# Tuning an antibody against a CSD domain-containing protein

The starting design is an antibody Fv, with a heavy chain (HC) and a light chain (LC), modelled against a CSD domain-containing protein from Candidatus Liptonbacteria. Its HC loops sit on the target's strands and adjoining loops, while its LC reaches from the first strand to a helix.

Target sequence: MELGTVDFFSNEKRYGYIATSKKGEKIYFRLNDGMKIEAGSNEPQFSDFKLGKNPEEGDYIVFKRSRNLEGPKASPWGFERDFRKAEQKIYTHDLKVMLQATHRR

Starting design: VH: QVQLVQSGAEVKKPGSSVKVSCKTSGGSFDNSFINWVRQAPGQGPEWMGRVFPRKGRTNYAQKFQGRITITADKSTSTAYMELSSLTSEDTAIYYCARHDYRLPAGPGEYWGQGTLVTVSS VL: QSVLTQPPSASGTPGQRVTISCSGSSSIINVASVNWYQHLPGTAPKLLMSSNDKRPSGVPARFSGSKSGTSASLAISGLRSEDEADYYCASSFGSLSGGVFGGGTKLTVL

Predicted structure:
Amino acid sequence: MELGTVDFFSNEKRYGYIATSKKGEKIYFRLNDGMKIEAGSNEPQFSDFKLGKNPEEGDYIVFKRSRNLEGPKASPWGFERDFRKAEQKIYTHDLKVMLQATHRR
Amino acid sequence: QVQLVQSGAEVKKPGSSVKVSCKTSGGSFDNSFINWVRQAPGQGPEWMGRVFPRKGRTNYAQKFQGRITITADKSTSTAYMELSSLTSEDTAIYYCARHDYRLPAGPGEYWGQGTLVTVSS
Amino acid sequence: QSVLTQPPSASGTPGQRVTISCSGSSSIINVASVNWYQHLPGTAPKLLMSSNDKRPSGVPARFSGSKSGTSASLAISGLRSEDEADYYCASSFGSLSGGVFGGGTKLTVL
């Protein structure tokens, strides 16, 4: 899973390109490969639920690399803000579990 | 060469506001995130927010939401940060920092010289 | 509460190698790029490393960065007295929290 920034997105054509941490690299992505991110046991995970909001230039996103016949693509992808929210939920849950275990003693 | 020049030091009373400017030169102002970061005495740097001038979009740290306003003037390549309802806890050096929006490069590649804001009675 | 944790201090003698660590949640370190900054009080912070291991133009080759597991590291080889400064790691995250920086490491050259 990697972080990138939306360089370009077409609402009409429902695709765009992500600028990665490699200088000059652009990765193709489609709107339909966008997934909600939810809290897993130990880390945020892509869900099966589609995003309800289109990306814009300058949005931070997280993605996995994959390939198709025309080269590399970002699939699945999701908003970095959702990744951060899921991560905060995992942290808060782990803290509650730790405090409950300590309290039983 | 990218340069960021900030406005001078300010002394403010509690309850007032401060507005710091950050004039940039070199590179593309429109294709930049302009971040604001402060560092209080004895503390690490703290990200406050940013503006994306091309889209006019802002993002604010939750701690400052409701008292911070970040703006950009494309005609002068200048960003502004205004912080209201000042307390002594807002005494810090305030930095602007800039990076290309297409680089997930954190809070900034180029930094201003800093602006000391002192809040005292 | 910092998203990124650094040791508060580090030290070394001239010519030695010093490593400064930066740890966070596994998901942040694995997903986000880490920058390193050198900060001398009274000056603008200077970008030392971008994208974990990319050295900006003008930064001496004795500075290097790496990322492994849940940790990022800055290494300084051939330590010099002018390397005495504060060093900060920062996440490329910036959209949701004001805690994008580590707490900093004060490097002393003995």

Numbering runs sequentially along each chain rather than following an antibody scheme. Binder residues are marked HC or LC, and unmarked residues belong to the target. HC R54, HC K55 and HC R57 face the acidic E57 and D59, and HC Y101 hydrogen-bonds to T5 and D7. LC V31 pairs backbones with L3, while LC F93 lies against the helix.

Every structure and binding effect described here is computed, not measured. Each trial mutates the best design so far, called the incumbent, and its mutations carry forward only if it takes that place.

## Trial 1

LC V31 nestles among M1, E2, L3, V62 and F83, and LC S95 hydrogen-bonds to E80. Is LC V31Q + LC S95N a help, a hindrance, or neither?

A large hindrance, by prediction. The variant finds no dependable placement, perhaps because polar glutamine suits the largely greasy patch around L3 poorly.

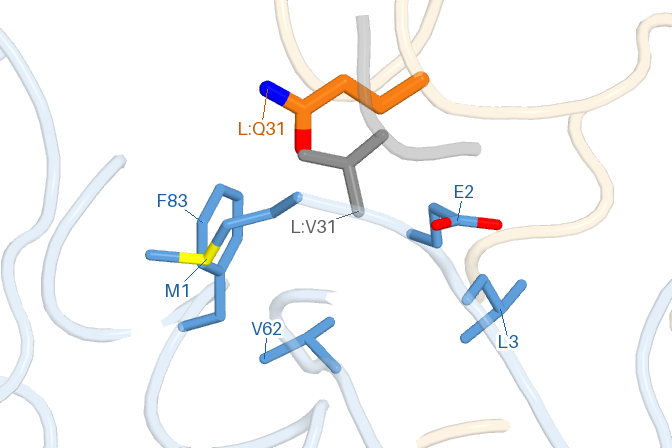
LC V31Q beside M1, L3, V62 and F83, with the old side chain gray, the new one orange and target residues blue. Only one of the repeated predictions is pictured each time, with dashes for its possible hydrogen bonds; the text counts only contacts that most of the models share.

## Trial 2

HC F52 rests on E57, HC R57 bonds to E57's backbone and D59, and LC S27 meets F83 and E87. Does HC F52L + HC R57G + LC S27R bind less or more avidly than the incumbent?

Far less avidly, the prediction says. Its position is uncertain, but losing the salt bridge to D59 and crowding the helix are both plausible costs.

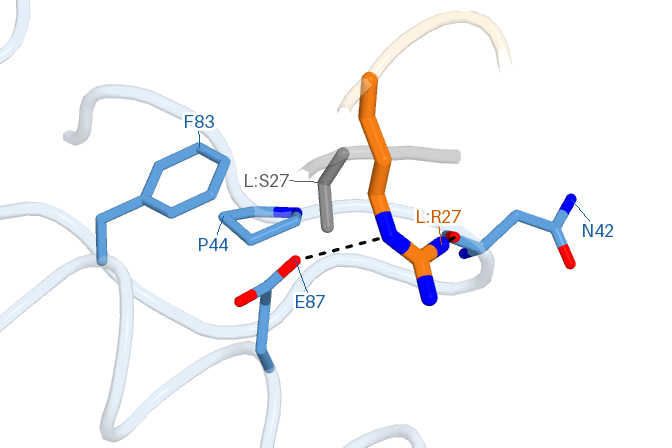
LC S27R with target residues N42, P44, F83 and E87.

## Trial 3

HC H99 grazes Y60, HC A105 has no lasting contact, and LC F93 leans on L3, E80, F83 and R84. Does HC H99E + HC A105S + LC F93G leave the target bound more firmly?

Yes, more firmly as modelled, and it becomes the incumbent. HC E99 hydrogen-bonds to Y60, HC S105 stays clear, and LC G93 gives up most of the ring's contacts. HC R102 also gains a salt bridge to D7. Removing the ring may let the loops settle differently, though no mutation can claim the credit alone.

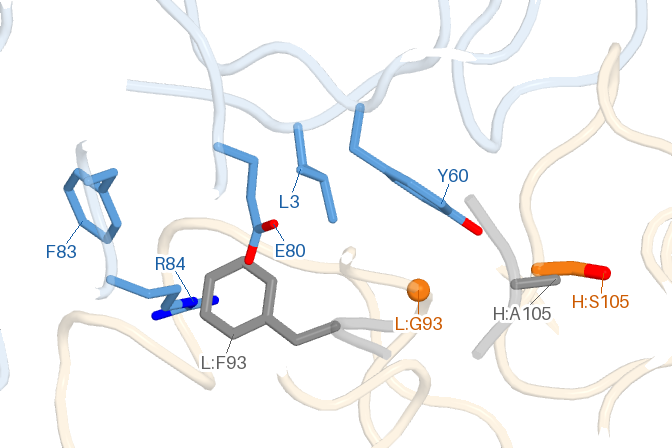
LC F93G + HC A105S with target residues L3, Y60, E80, F83 and R84.

## Trial 4

HC R57 now forms salt bridges with E56 and D59, LC I28 brushes R84, and LC V31 still pairs with L3. What is your call on HC R57H + LC I28E + LC V31Y: keep, cut, or indifferent?

Cut; predicted binding worsens sharply, and no reliable complex emerges. Histidine, short and mostly neutral, probably cannot sustain those salt bridges, and tyrosine may be too large beside L3.

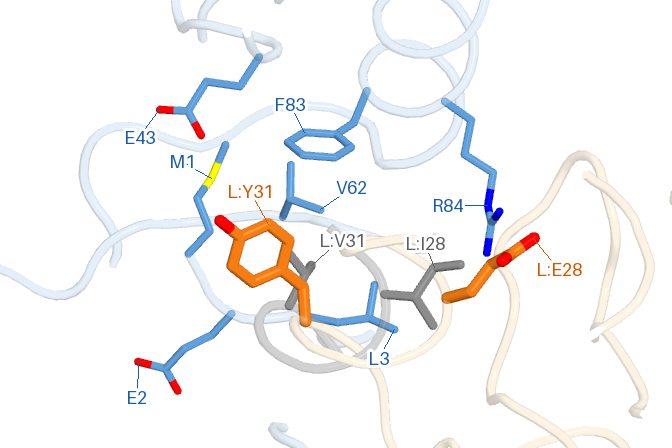
LC V31Y + LC I28E with target residues L3, V62, F83 and R84.

## Trial 5

HC N59 has no stable partner, LC G94 skims Y60 and E80, and the LC S95 backbone bonds to E80. Would HC N59Q + LC G94L + LC S95D help, hinder, or do neither?

It is predicted to hinder. The LC L94 backbone bonds to E80 and R84, but LC D95 only grazes R84 and HC Q59 stays unengaged. LC S27 and LC L96 lose helix contacts, which may outweigh the gains.

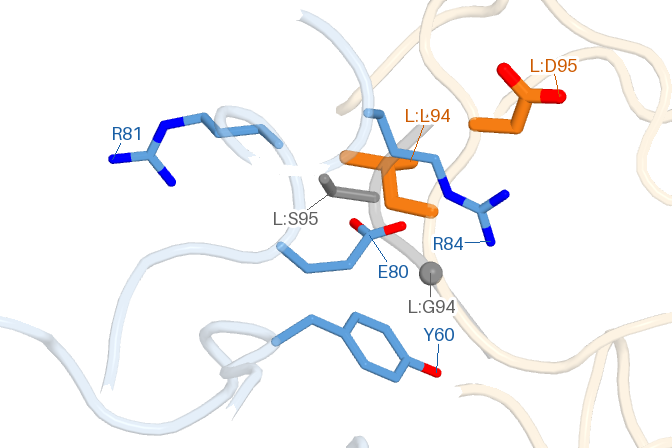
LC G94L + LC S95D with target residues Y60, E80, R81 and R84.

## Trial 6

HC R54 forms a salt bridge with E57, while LC N30 just reaches M1. Should HC R54I + LC N30W bind less or more avidly?

Less avidly, as computed. LC W30 settles against M1, but HC I54 loses touch with the target. The added nonpolar contact apparently does not repay the missing charge pair.

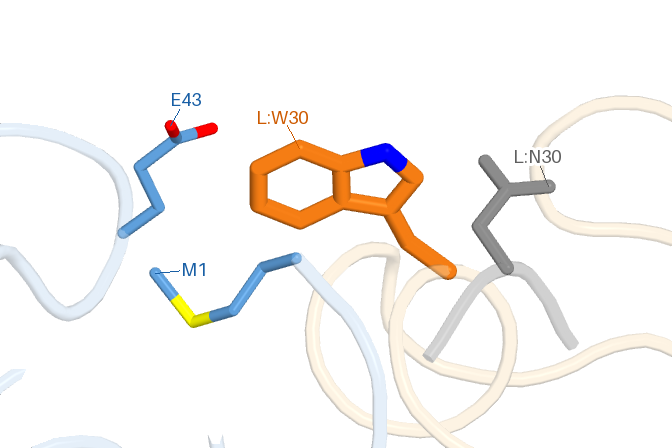
LC N30W with target residues M1 and E43.

## Trial 7

HC R50 lies against Y60, and HC F52 lightly meets E57 and G58. Does HC R50D + HC F52Q hold the target more firmly than the incumbent does?

No, much less firmly in the prediction, with no trustworthy arrangement. Swapping positive for negative near an acidic surface is a likely cause, as is losing the aromatic ring.

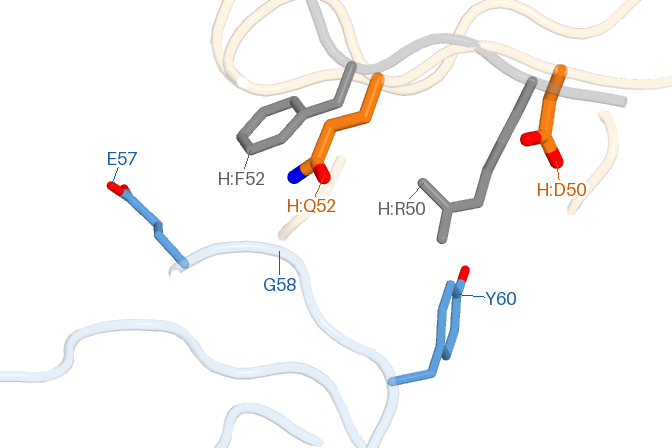
HC R50D + HC F52Q, overlaid on the earlier design's pose, with target residues E57, G58 and Y60.

## Trial 8

HC R54 pairs with E57, HC L103 rests on S21 and K23, and LC S27 engages F83, R84 and E87. Would you keep HC R54F + HC L103H + LC S27M, cut it, or shrug?

Cut it; modelled binding falls steeply, and the placement is unresolved. Three separate contact sites change together, so any of them could be responsible.

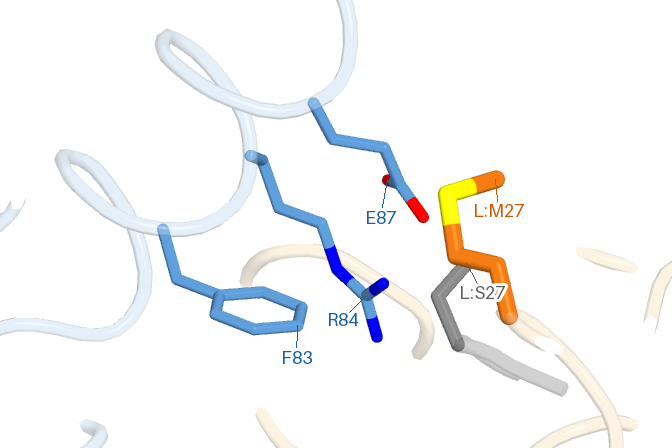
LC S27M, overlaid on the earlier design's pose, with target residues F83, R84 and E87.

## Trial 9

LC A32 brushes L3, and LC S97 makes no persistent contact. What is your verdict on LC A32G + LC S97G: help, hindrance, or neither?

A predicted help, and the new incumbent. LC G32 still brushes L3. The backbones of LC G97 and LC G93 now bond to E80 and R84 respectively, while LC S95 loses its bond to E80. Glycine's flexibility may let this loop fit the helix better.

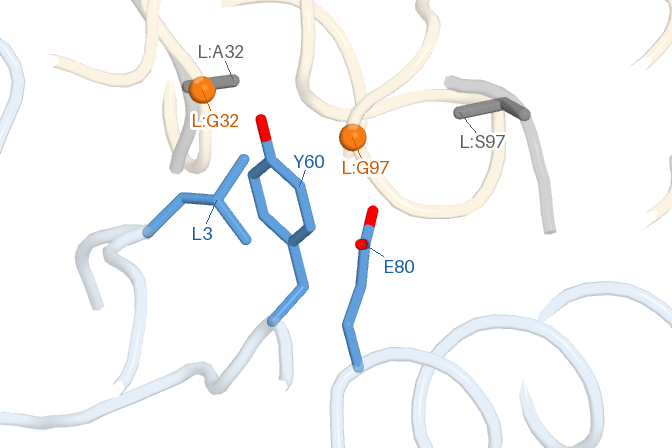
LC S97G + LC A32G, with the old binder overlaid on the new pose, near target residues L3, Y60 and E80.

## Trial 10

HC Y101 hydrogen-bonds to T5 and E57, HC G106 has no regular partner, and LC V31 meets L3 and F83. Is HC Y101L + HC G106L + LC V31T a less or a more avid binder?

Much less avid, by computation, and no convincing complex forms. Leucine may fail to replace the flat ring, and threonine brings a hydroxyl to a nonpolar spot.

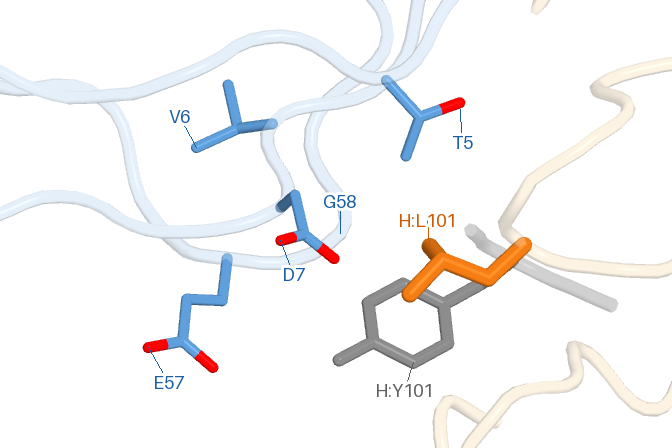
HC Y101L with target residues T5, D7, E57 and G58.

## Trial 11

HC Y101 bonds to T5 through its backbone and also to E57, while LC I28 grazes E87 and LC N30 grazes M1. Is the target held more firmly after HC Y101F + LC I28N + LC N30D?

Yes, the predicted hold is firmer, and this becomes the incumbent. HC F101 keeps the T5 bond and lies against G58, while both new LC residues disengage. HC R102 gains a bond to D7's backbone, though HC K55 loses its salt bridge. The tyrosine hydroxyl thus seems dispensable, but the gain could come from any of the three.

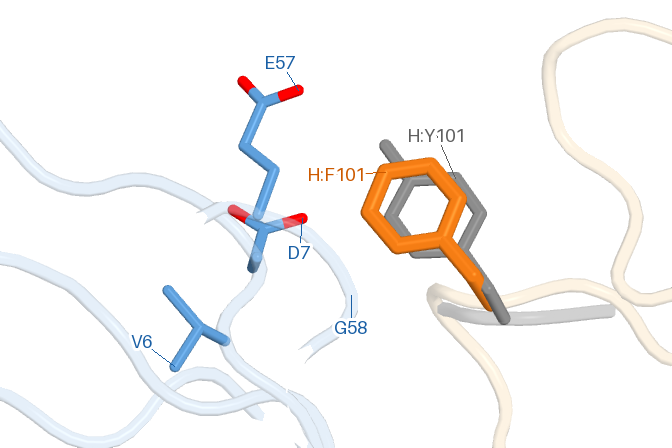
HC Y101F with target residues V6, D7, E57 and G58.

## Trial 12

HC S28 sits clear of the target, and LC S33 just reaches S21. Is HC S28T + LC S33G one to keep, one to cut, or a matter of indifference?

One to cut; computed binding worsens. Neither new residue engages the target, and LC V31, LC S51 and HC R102 each lose some contact. Such peripheral changes leave the cause unclear.

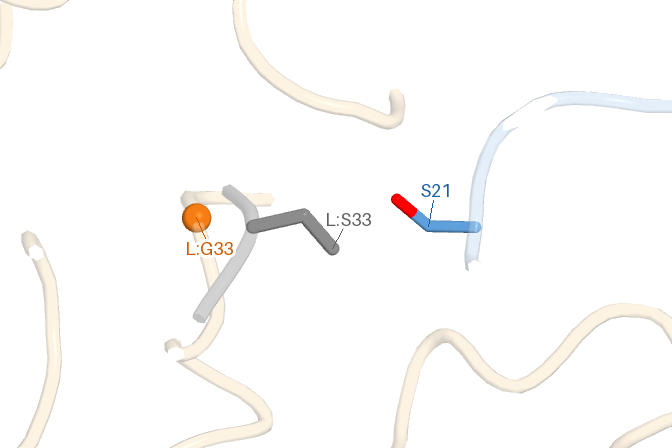
LC S33G with target residue S21.

## Trial 13

LC S33 skims S21, LC L96 leans on R81, and the LC G97 backbone now bonds to Y60. Does LC S33Q + LC L96I + LC G97A help, hinder, or neither?

It hinders predicted binding greatly. LC Q33 gains a hydrogen bond to S21, but LC I96 and LC A97 make only glancing contacts, and LC V31 loses its backbone pairing with L3. The altered shapes may nudge the LC out of position.

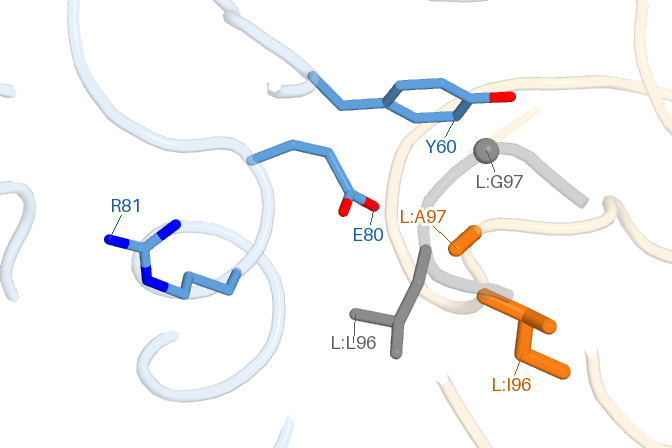
LC L96I + LC G97A with target residues Y60, E80 and R81.

## Trial 14

LC S51 hydrogen-bonds to the side chain and backbone of S21. LC S92 grazes L3, and LC G93 grazes L3 and R84. Will LC S51K + LC S92D + LC G93T bind less or more avidly?

Far less avidly, as modelled. LC T93 bonds to R84, but LC K51 and LC D92 make only faint contact, and HC E99 loses its bond to Y60. Lysine is probably too long to reproduce serine's close fit.

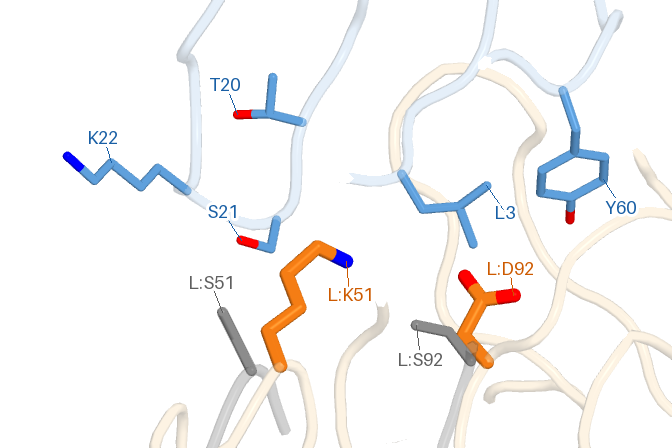
LC S51K + LC S92D with target residues L3, T20, S21, K22 and Y60.

## Trial 15

HC F52 covers G58, HC S105 brushes S21, and LC S51 bonds to that same serine. Does HC F52Y + HC S105R + LC S51R give a firmer grip?

No, the expected grip is far weaker, with no settled placement. Two arginines may crowd S21 and be repelled by neighboring K22 and K23.

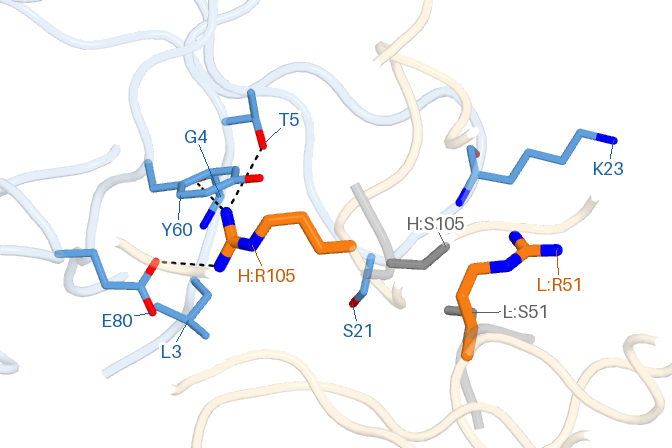
HC S105R + LC S51R with target residues including L3, S21, K23 and Y60.

## Trial 16

HC F101 meets T5 and G58, while the backbones of LC S27 and LC G97 bond to R84 and Y60 respectively. How would you call HC F101V + LC S27Y + LC G97R: keep, cut, or indifferent?

Cut; predicted binding drops heavily, and the complex is too uncertain to read. Plausibly, valine cannot cover G58, and the two bulky LC residues obstruct close backbone approaches.

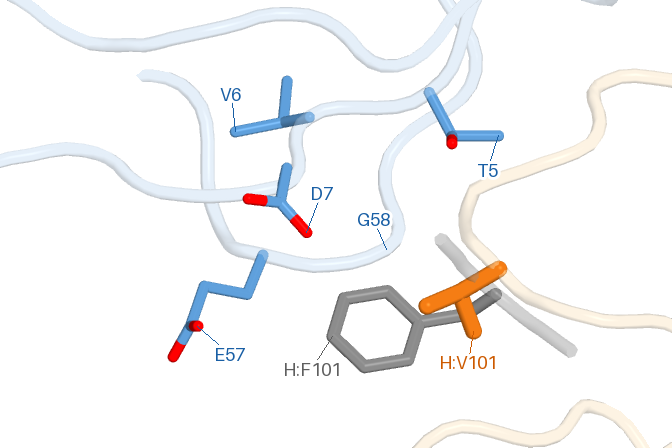
HC F101V with target residues T5, D7, E57 and G58.

## Trial 17

HC R102 forms salt bridges with D7 and E57 and bonds to D7's backbone, while LC G93 skims L3 and R84. Is HC R102K + LC G93S a help, a hindrance, or neither?

A hindrance, in the computation. LC S93 gains a hydrogen bond to R84, but HC K102 keeps only the D7 salt bridge. Arginine's broad, forked tip can probably serve more partners than lysine's single amine.

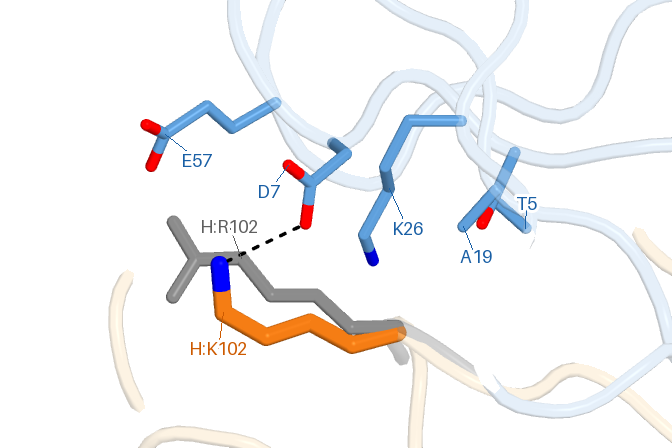
HC R102K with target residues T5, D7, A19, K26 and E57.

## Trial 18

HC P104 tucks among G4, T5, A19, T20 and Y60, and HC G106 grazes Y60. Does HC P104T + HC G106Y bind less or more avidly than the incumbent?

Far less avidly, by prediction. HC T104 adds hydrogen bonds to the backbone of A19, T20 and S21, yet HC Y106 finds no partner, and HC R102 loses its links to E57 and D7's backbone. Proline and glycine may give this loop a shape worth more than the added bonds.

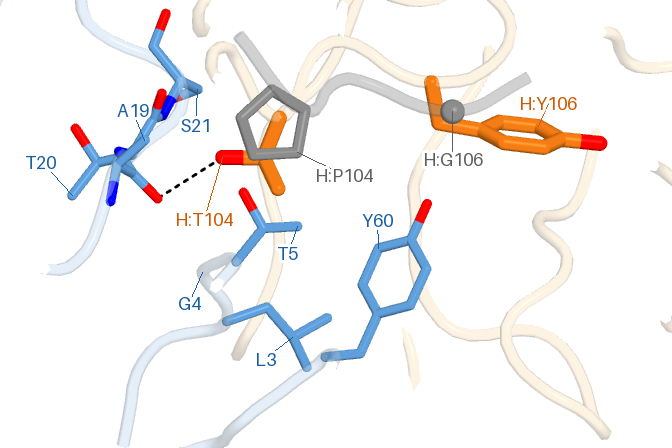
HC P104T + HC G106Y with target residues G4, T5, A19, T20, S21 and Y60.

## The resulting design

The best design is the incumbent from trial 11, predicted to bind far better than the start, with moderate confidence in its modelled interface. It carries HC H99E + HC Y101F + HC A105S + LC I28N + LC N30D + LC A32G + LC F93G + LC S97G.

Final design: VH: QVQLVQSGAEVKKPGSSVKVSCKTSGGSFDNSFINWVRQAPGQGPEWMGRVFPRKGRTNYAQKFQGRITITADKSTSTAYMELSSLTSEDTAIYYCAREDFRLPSGPGEYWGQGTLVTVSS VL: QSVLTQPPSASGTPGQRVTISCSGSSSNIDVGSVNWYQHLPGTAPKLLMSSNDKRPSGVPARFSGSKSGTSASLAISGLRSEDEADYYCASSGGSLGGGVFGGGTKLTVL

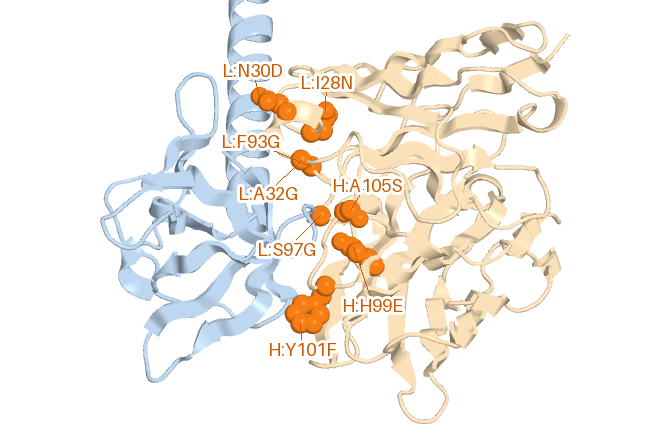
The whole final complex, with the target pale blue, the binder pale orange and side chains that differ from the start as orange spheres.

## What this target wants

Because the mutations came in groups, preferences at single positions are inferences. Against the acidic D7, E56, E57 and D59, the predictions favor arginine at HC 54, HC 57 and HC 102. Over G58, which has no side chain to shield its backbone, they favor flat rings: phenylalanine at HC 52 and HC 101, alongside the untested HC F33. Around Y60 they favor HC R50, a hydrogen-bond acceptor in HC E99, and the compact HC P104, whose neighbor HC L103 covers S21 and K23.

On the LC, the predictions favor modest side chains that allow a close approach: valine at LC 31 beside L3, serine at LC 51 against S21, serine at LC 27 by the helix, and glycine at LC 93 and LC 97, with LC L96 resting on R81.

They disfavor removing the arginines, placing long positive side chains near S21, K22 and K23, and adding bulk at the loop glycines. A new hydrogen bond is no assurance of better predicted binding when established contacts are lost along with it.